# Substitutions in a minibinder against inorganic pyrophosphatase

The target is inorganic pyrophosphatase from Candidatus Peregrinibacteria.

Target sequence: MQSLLTIHPGKNVPKEVHMIVEIPTGSQNKYEFSEDYRVVKLDRVLPSAQRYPVEYGFLPRSRAEDGDPLDIIALVTEPTAPGILITVRPIGTMNMQDGDDDDSKVVAVPVDDIRFADIQTIDDVPEAKLKEIADFFSTYKNLLSKKTSVSGWGNREEGEKLIQEGLEHFQ

Starting binder sequence: QRAALRNDPAARERARKRLKWLIKLIRKALRKAREHGAGDRLRARARRDFERLQELLRIAREELGMEDPEALSEREREEVREILR

Backbone model:
């Protein structure tokens, strides 16, 4: 049986890639793909009233610098569901740290939603939405006594570079 | 393509780089386990990487003729086994 981690990453990499959603927008549940069970599994429930402001998931066949799959966050019109595959177009990166570890994420939009056709880079996203996303990822571990920080946003080329590097590291 | 050939310097160099990469990933997993404990994702990752490392070491020694490929220390191997227990 093929793992969700090894699904083909898409036919037009790095400009369009597949993303496996773990945590849909609005969720207080932190879902995570389990290699052992081969399903998306509840890891924990966020300890605060906060909810994910974006789709959160991973690029199949990738490894970030820390060995986990490369994270993708995606803006959507309607929340999807855990385990759903969507095809996305990178528009940049969210540059962040989890403690001393780089935890930067690709920021993307759905290829199959015309409402996002005019969003090509981070600068096309409303500033209020970017601030909401950064605030969530800067604070969501506070009740766990873990520090994270969002230092800024990278452009589309940086998002594509993270994708390419992540796919190269999977080997 | 096909399995790496004995006396192929390029295949040995690819194996050397891949061994170094896998060892680096396992060492990061051990550090994270010491600092934060090992959850399900970390255990699965460590298991996969450790199994792949063992297979690649076998290939390096038996098929590529490498006499002293880079490997984890005995202490590091024991730490991995403790995580996977």
């Amino acid at each position: 049986m093929q793992s969700l981690l090894t699904i083909h990453p898409g036919k037009n990499v790095p400009k369009e890639v597949h993303m496996i959603v773990e945590i849909p927008t609005g969720s207080q549940n932190k879902y995570e793909f389990s290699e052992d069970y081969r399903v998306v599994k509840l890891d924990r429930v966020l300890p605060s009233a906060q909810r994910y402001p974006v789709e959160y998931g991973f690029l199949p066949r990738s490894r970030a610098e820390d060995g986990d799959p490369l994270d993708i966050i995606a803006l959507v019109t309607e929340p999807t569901a855990p385990g759903i595959l969507i095809t996305v177009r990178p528009i940049g990166t969210m540059n962040m740290q989890d403690g001393d570890d780089d935890d930067s994420k690709v920021v993307a939009v759905p290829v199959d939603d015309i409402r996002f056709a005019d969003i090509q880079t981070i600068d096309d996203v409303p500033e209020a939405k970017l601030k909401e996303i950064a605030d969530f990822f800067s604070t969501y571990k506070n009740l766990l006594s873990k520090k994270t920080s969002v230092s800024g946003w990278g452009n589309r080329e940086e998002g594509e570079k993270l994708i390419q590097e992540g796919l190269e590291h999977f080997q | 393509q096909r399995a790496a050939l004995r006396n192929d310097p390029a295949a040995r160099e690819r194996a050397r780089k891949r061994l170094k990469w896998l060892i680096k990933l396992i060492r990061k997993a051990l550090r994270k386990a010491r600092e934060h404990g090992a959850g399900d994702r970390l255990r699965a990752r460590a298991r996969r990487d450790f199994e792949r490392l063992q297979e690649l070491l076998r290939i390096a020694r038996e098929e590529l003729g490498m006499e002293d490929p880079e490997a984890l220390s005995e202490r590091e191997r024991e730490e991995v086994r403790e995580i996977l227990r």

All structures and binding effects here are computed, and only experiments could confirm them.

## Helices 2 and 3 against the target's loops

What does changing the binder's histidine 36 to tyrosine do to predicted affinity?

Result: It leaves it about unchanged. His36, on helix 2, only grazes the target's Lys146, while the larger tyrosine ring rests against it. That contact alone seems to add little, and the starting binder remains the incumbent, the best design so far.

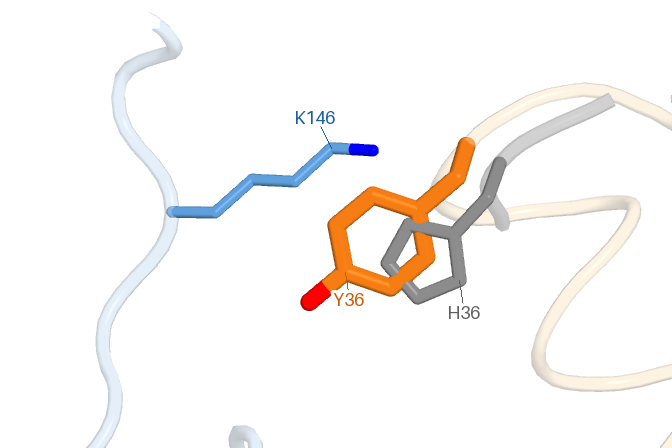
Histidine 36 to tyrosine beside the target's Lys146, with the old side chain gray, the new one orange and target residues blue. Throughout, dashed lines are the polar contacts of just the one model drawn; the text goes by what most predictions agree on, which may be fewer bonds.

Up, down or flat: where does predicted binding go after changing arginine 47 to aspartate?

Result: Down. The binder's Arg47, on helix 3, forms a salt bridge with the target's Asp36. Reversing the charge probably turns attraction into repulsion. The variant has no reliable modelled pose and is dropped.

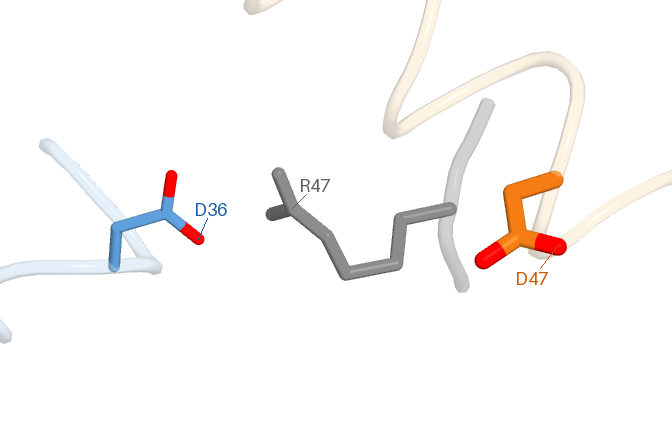
Arginine 47 to aspartate, with the target's Asp36.

Does changing arginine 45 to histidine leave the target more firmly bound in the model?

Result: No, less firmly. From helix 3, the binder's Arg45 hydrogen-bonds to the backbone of the target's Asp66, lies against Gly67 and pairs with Asp68, despite the like charge of the target's Arg63 nearby. Histidine, shorter and mostly neutral, probably cannot serve this acidic loop as well. The variant cannot be placed with confidence, and arginine stays.

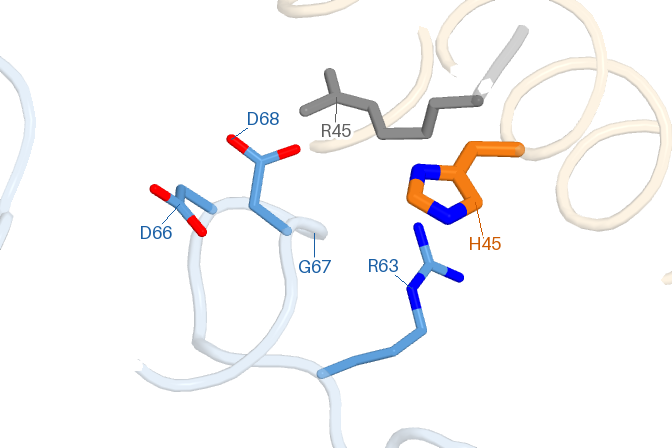
Arginine 45 to histidine, with the target's Arg63, Asp66, Gly67 and Asp68.

Would changing tryptophan 21 to arginine, leucine 25 to arginine and arginine 45 to alanine give a stronger or weaker predicted binder?

Result: Much weaker. On the binder's helix 2, Trp21 rests on the target's His169 and Leu25 on its Gly67. The discarded variant, which has no dependable pose, puts charges at both nonpolar contacts and removes the Arg45 side chain. Any of these changes could contribute.

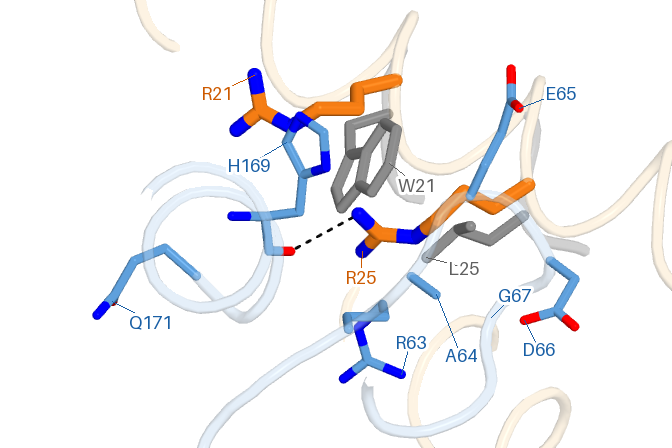
Leucine 25 to arginine and tryptophan 21 to arginine, with the target's Arg63 to Gly67 stretch, His169 and Gln171.

## Helix 2, the target's Arg63 and outlying positions

How is affinity expected to respond to changing leucine 25 to phenylalanine, glutamate 35 to arginine and histidine 36 to tyrosine?

Result: It rises, and this variant becomes the incumbent. The binder's Phe25 keeps leucine's contact with the target's Gly67 and also reaches its Arg63. Where the binder's Glu35 had no steady partner, Arg35 forms a salt bridge with the target's Asp98, lies against Lys146 and hydrogen-bonds with Lys146 and Lys147 through backbone atoms.

The binder's Tyr36 now hydrogen-bonds to the target's Asp98 and Lys141 and leans on Asp98 and Lys146. Elsewhere, the binder's Lys28 and Lys32 settle against the target's Asp66, and Lys32 gains a salt bridge to Asp68. Tyrosine alone made little difference, so the gain presumably needs one or both of the other substitutions, but their shares are unknown.

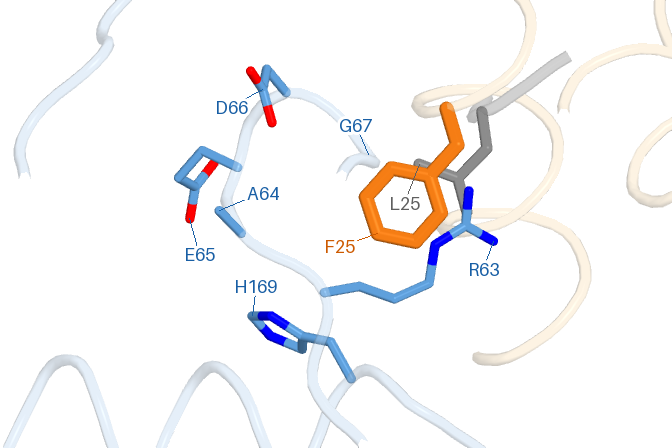
Leucine 25 to phenylalanine, with the target's Arg63 to Gly67 stretch and His169.

Is predicted binding up, down or flat after changing glutamate 78 to alanine?

Result: Flat. Neither residue at this position on the binder's helix 4 keeps a contact with the target. The binder's Lys28 picks up contact with the target's Glu65, to no evident benefit, and the incumbent stands.

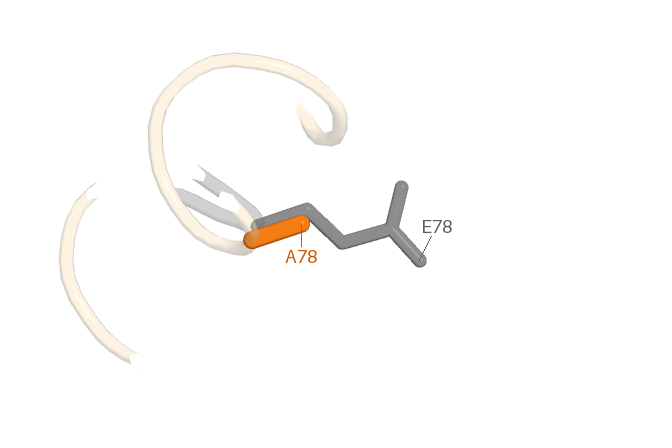
Glutamate 78 to alanine, with no target residue close enough to draw.

Is the target expected to be held more firmly after changing aspartate 49 to serine?

Result: No, far less firmly. The binder's Asp49, on helix 3, forms a salt bridge with the target's Arg63, which also lies near the binder's Arg45 and Arg48. Neutral serine cannot replace that bridge and may leave the clustered positive charges unbalanced. No convincing pose emerges, and aspartate stays.

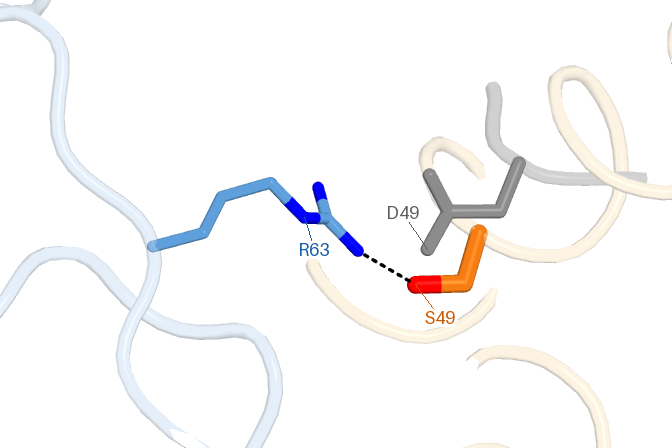
Aspartate 49 to serine, with the target's Arg63.

If lysine 20 were changed to glutamate, would the predicted binder be stronger or weaker?

Result: Neither; it is comparable. This position on the binder's helix 2 has no lasting target contact with either charge, which probably explains the tolerance. The binder's Lys28 again meets the target's Glu65, but the substitution is not kept.

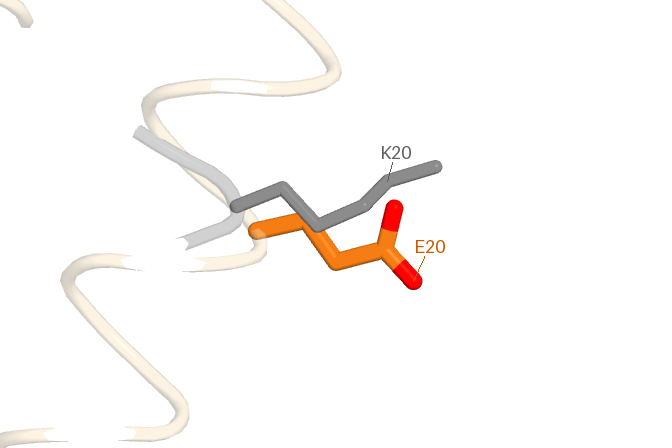
Lysine 20 to glutamate, with no target residue close enough to draw.

What does changing alanine 29 to glycine do to computed affinity?

Result: It raises it, making this the new incumbent. Neither residue, on the binder's helix 2, steadily touches the target. However, the binder's Phe25 now reaches the target's His169, and Lys28 lies against the target's Glu65. The latter contact also appeared in variants with no gain, so it is an unlikely explanation. Glycine usually destabilizes helices, but losing a methyl group here may let this one settle differently.

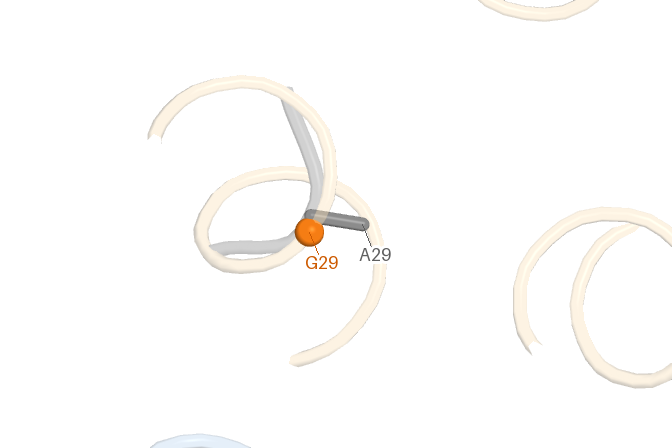
Alanine 29 to glycine, with no target residue close enough to draw.

## The arginines of helix 3 and their neighbours

Does predicted binding go up, go down or stay flat on changing phenylalanine 25 to methionine, arginine 41 to lysine and arginine 48 to methionine?

Result: Down, by a lot. In the incumbent, Phe25 touches the target's Arg63, Gly67 and His169. Arg41 lies against the target's Glu32 and bridges to it and Asp68, while Arg48 pairs with the target's Glu35. The variant gives up a flat ring, a forked charged group and a positive charge, so no one loss can be blamed. Its pose is uncertain, and it is set aside.

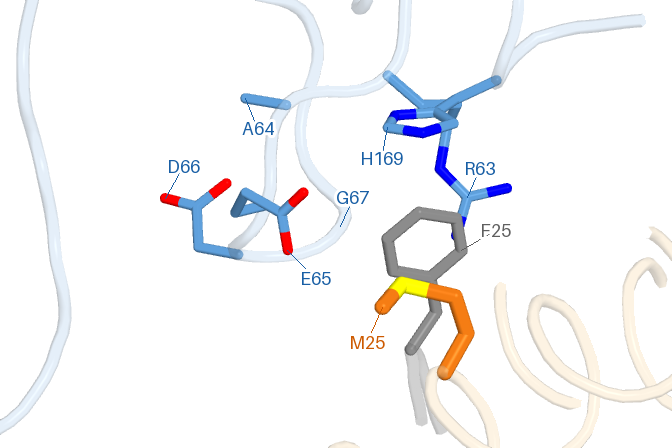
Phenylalanine 25 to methionine, with the target's Arg63 to Gly67 stretch and His169.

Does the model have the target bound more firmly after changing arginine 18 to lysine, arginine 41 to methionine and aspartate 49 to threonine?

Result: No, much less firmly. The binder's Arg18, on helix 2, has no steady target partner. Methionine, however, lacks the charge that Arg41 offers the target's Glu32 and Asp68, and threonine lacks the one Asp49 offers its Arg63. These losses are plausible causes, though neither is isolated here. The variant finds no reliable pose, and the incumbent stays.

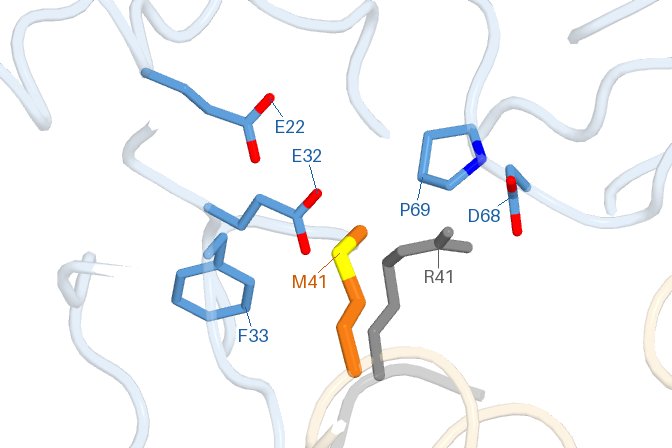
Arginine 41 to methionine, with the target's Glu22, Glu32, Phe33, Asp68 and Pro69.

Would you expect a stronger or weaker binder from changing arginine 35 to aspartate, arginine 45 to histidine and arginine 52 to lysine?

Result: Far weaker, by prediction. Aspartate puts a negative charge where the binder's Arg35 paired with the target's Asp98, and histidine at binder position 45 was already unfavorable alone. The binder's Arg52, on helix 3, only brushes the target's Phe170 and Gln171, so it may matter less. No trustworthy pose is found, and none of the substitutions is kept.

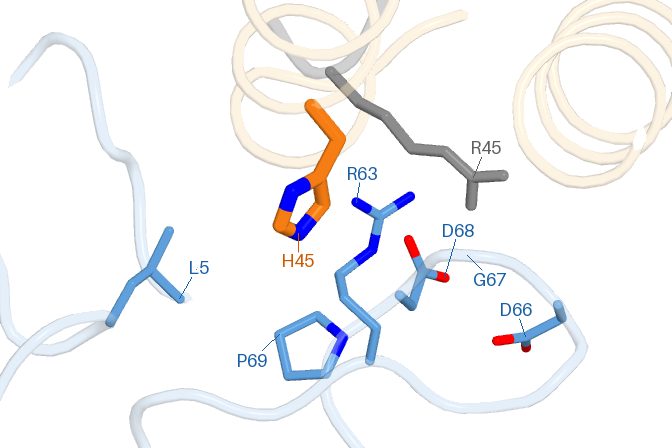
Arginine 45 to histidine, with the target's Leu5, Arg63 and Asp66 to Pro69 stretch.

What happens to predicted affinity on changing arginine 18 to tyrosine, tyrosine 36 to phenylalanine and arginine 45 to glycine?

Result: It falls sharply. Phenylalanine lacks the hydroxyl with which the binder's Tyr36 can hydrogen-bond to the target's Asp98 and Lys141. Glycine removes Arg45's reach to the target's Asp66 and Asp68 and may loosen helix 3, while the binder's Arg18 had no steady contact to lose. The effects cannot be separated, the pose is unresolved, and the incumbent is retained.

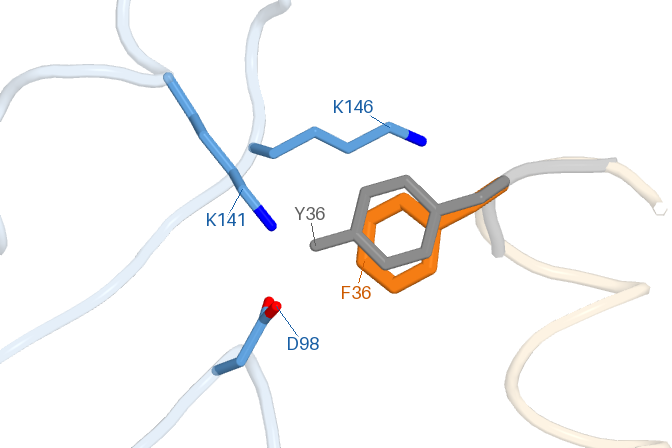
Tyrosine 36 to phenylalanine, laid onto the earlier design's pose, with the target's Asp98, Lys141 and Lys146.

## Around the target's Arg63 loop, His169 and Asp101

Up, down or flat: what is computed for binding after changing lysine 28 to arginine?

Result: Flat. The binder's Lys28, on helix 2, lies against the target's Glu65 and Asp66. Arginine keeps that contact and adds a salt bridge to Glu65 and a hydrogen bond to its backbone. Such bonds may gain little over bonds to water, and lysine stays.

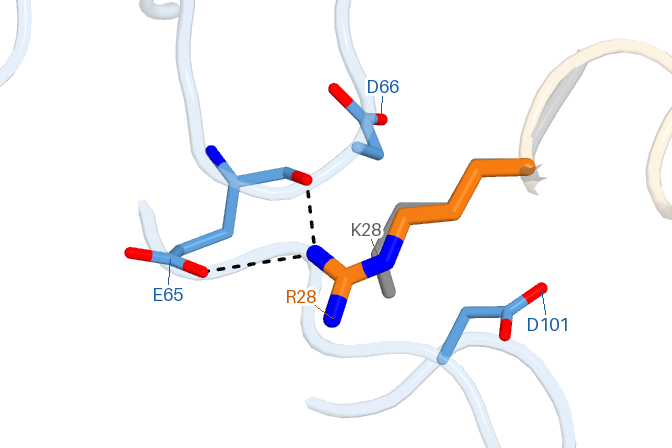
Lysine 28 to arginine, with the target's Glu65, Asp66 and Asp101.

Does changing tryptophan 21 to leucine leave the target more firmly bound in the prediction?

Result: Yes, more firmly, and the variant becomes the incumbent. The binder's Leu21 rests on the target's His169 just as tryptophan did, so the contacts do not explain the gain. A smaller nonpolar side chain may simply fit more easily.

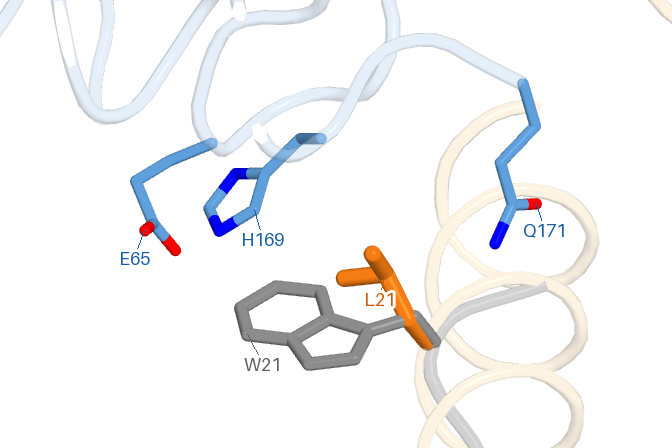
Tryptophan 21 to leucine, with the target's Glu65, His169 and Gln171.

If phenylalanine 25 were changed to asparagine, would the modelled binder be stronger or weaker?

Result: Much weaker. The binder's Phe25 spreads across the target's Arg63, Gly67 and His169. Small, polar asparagine probably cannot cover that surface, which seems to call for nonpolar bulk. The variant has no clear pose, and phenylalanine is kept.

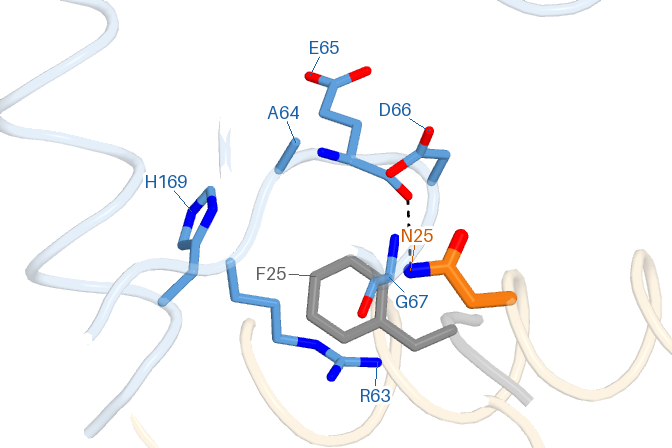
Phenylalanine 25 to asparagine, with the target's Arg63 to Gly67 stretch and His169.

What does changing aspartate 49 to phenylalanine do to expected affinity?

Result: It lowers it greatly. The ring cannot form the salt bridge that the binder's Asp49 makes with the target's Arg63, and the model finds no secure placement. Since small serine also fared badly, lost charge is a likelier cause than size alone. Aspartate stays.

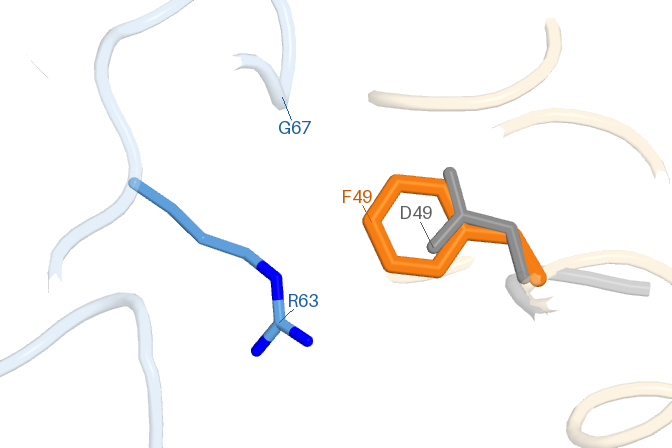
Aspartate 49 to phenylalanine, with the target's Arg63 and Gly67.

Is modelled binding up, down or flat after changing arginine 31 to histidine?

Result: Flat. On the binder's helix 2, Arg31's salt bridge to the target's Asp101 becomes a histidine hydrogen bond, and the binder's Tyr36 stops leaning on the target's Lys141. A polar partner appears sufficient for Asp101, but the incumbent is unchanged.

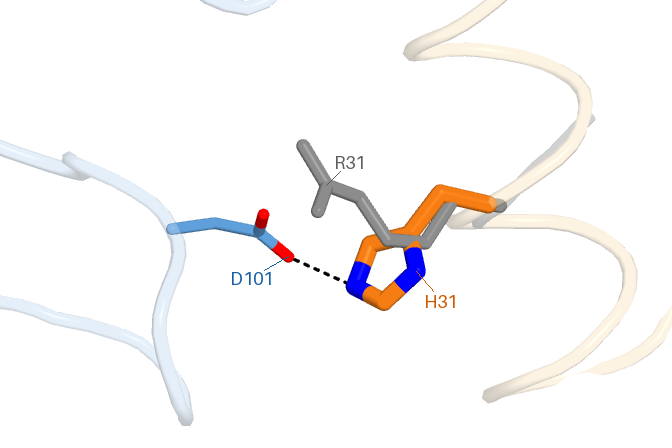
Arginine 31 to histidine, with the target's Asp101.

## What this target wants from a binder

The best design carries tryptophan 21 to leucine, leucine 25 to phenylalanine, alanine 29 to glycine, glutamate 35 to arginine and histidine 36 to tyrosine. It is predicted to bind far better than the starting design, with a confidently modelled interface.

Final binder sequence: QRAALRNDPAARERARKRLKLLIKFIRKGLRKARRYGAGDRLRARARRDFERLQELLRIAREELGMEDPEALSEREREEVREILR

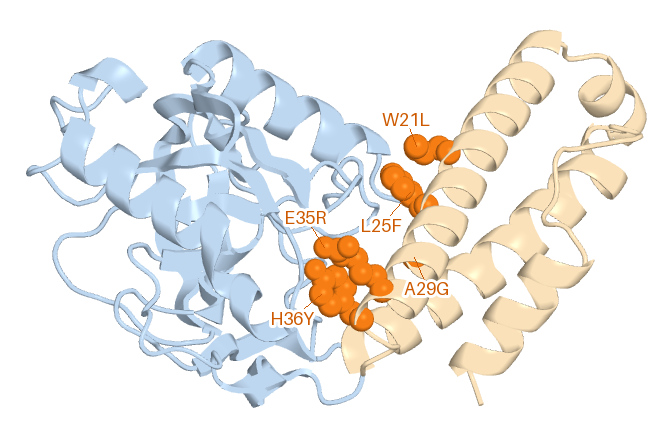
The whole final complex, with the target pale blue, the binder pale orange and side chains that differ from the start as orange spheres.

On the binder's helix 3, the predictions favor matched charges: Asp49 for the target's Arg63, Arg45 for its Asp66 to Asp68 loop, and Arg47 for its Asp36. Single substitutions support each of these. The binder's Arg41 and Arg48 also meet acidic partners but were changed only in combinations, and Asp40's pairing with the target's Lys41 is untested.

On helix 2, they favor nonpolar side chains facing the target's Gly67 and His169, with phenylalanine at 25 and leucine over tryptophan at 21, plus glycine at 29. The binder's Arg35 and Tyr36 engage the target's Asp98, Lys141 and Lys146, though their benefit is seen only together with Phe25. The binder's Lys24, Lys28 and Lys32 complement the target's acidic loop, with arginine tolerated at 28, as is histidine at 31 opposite the target's Asp101.

The predictions argue against neutralizing binder position 49, shortening the arginine at 45, reversing the charge at 47 or putting a small polar residue at 25. They also show that an added contact need not improve a design.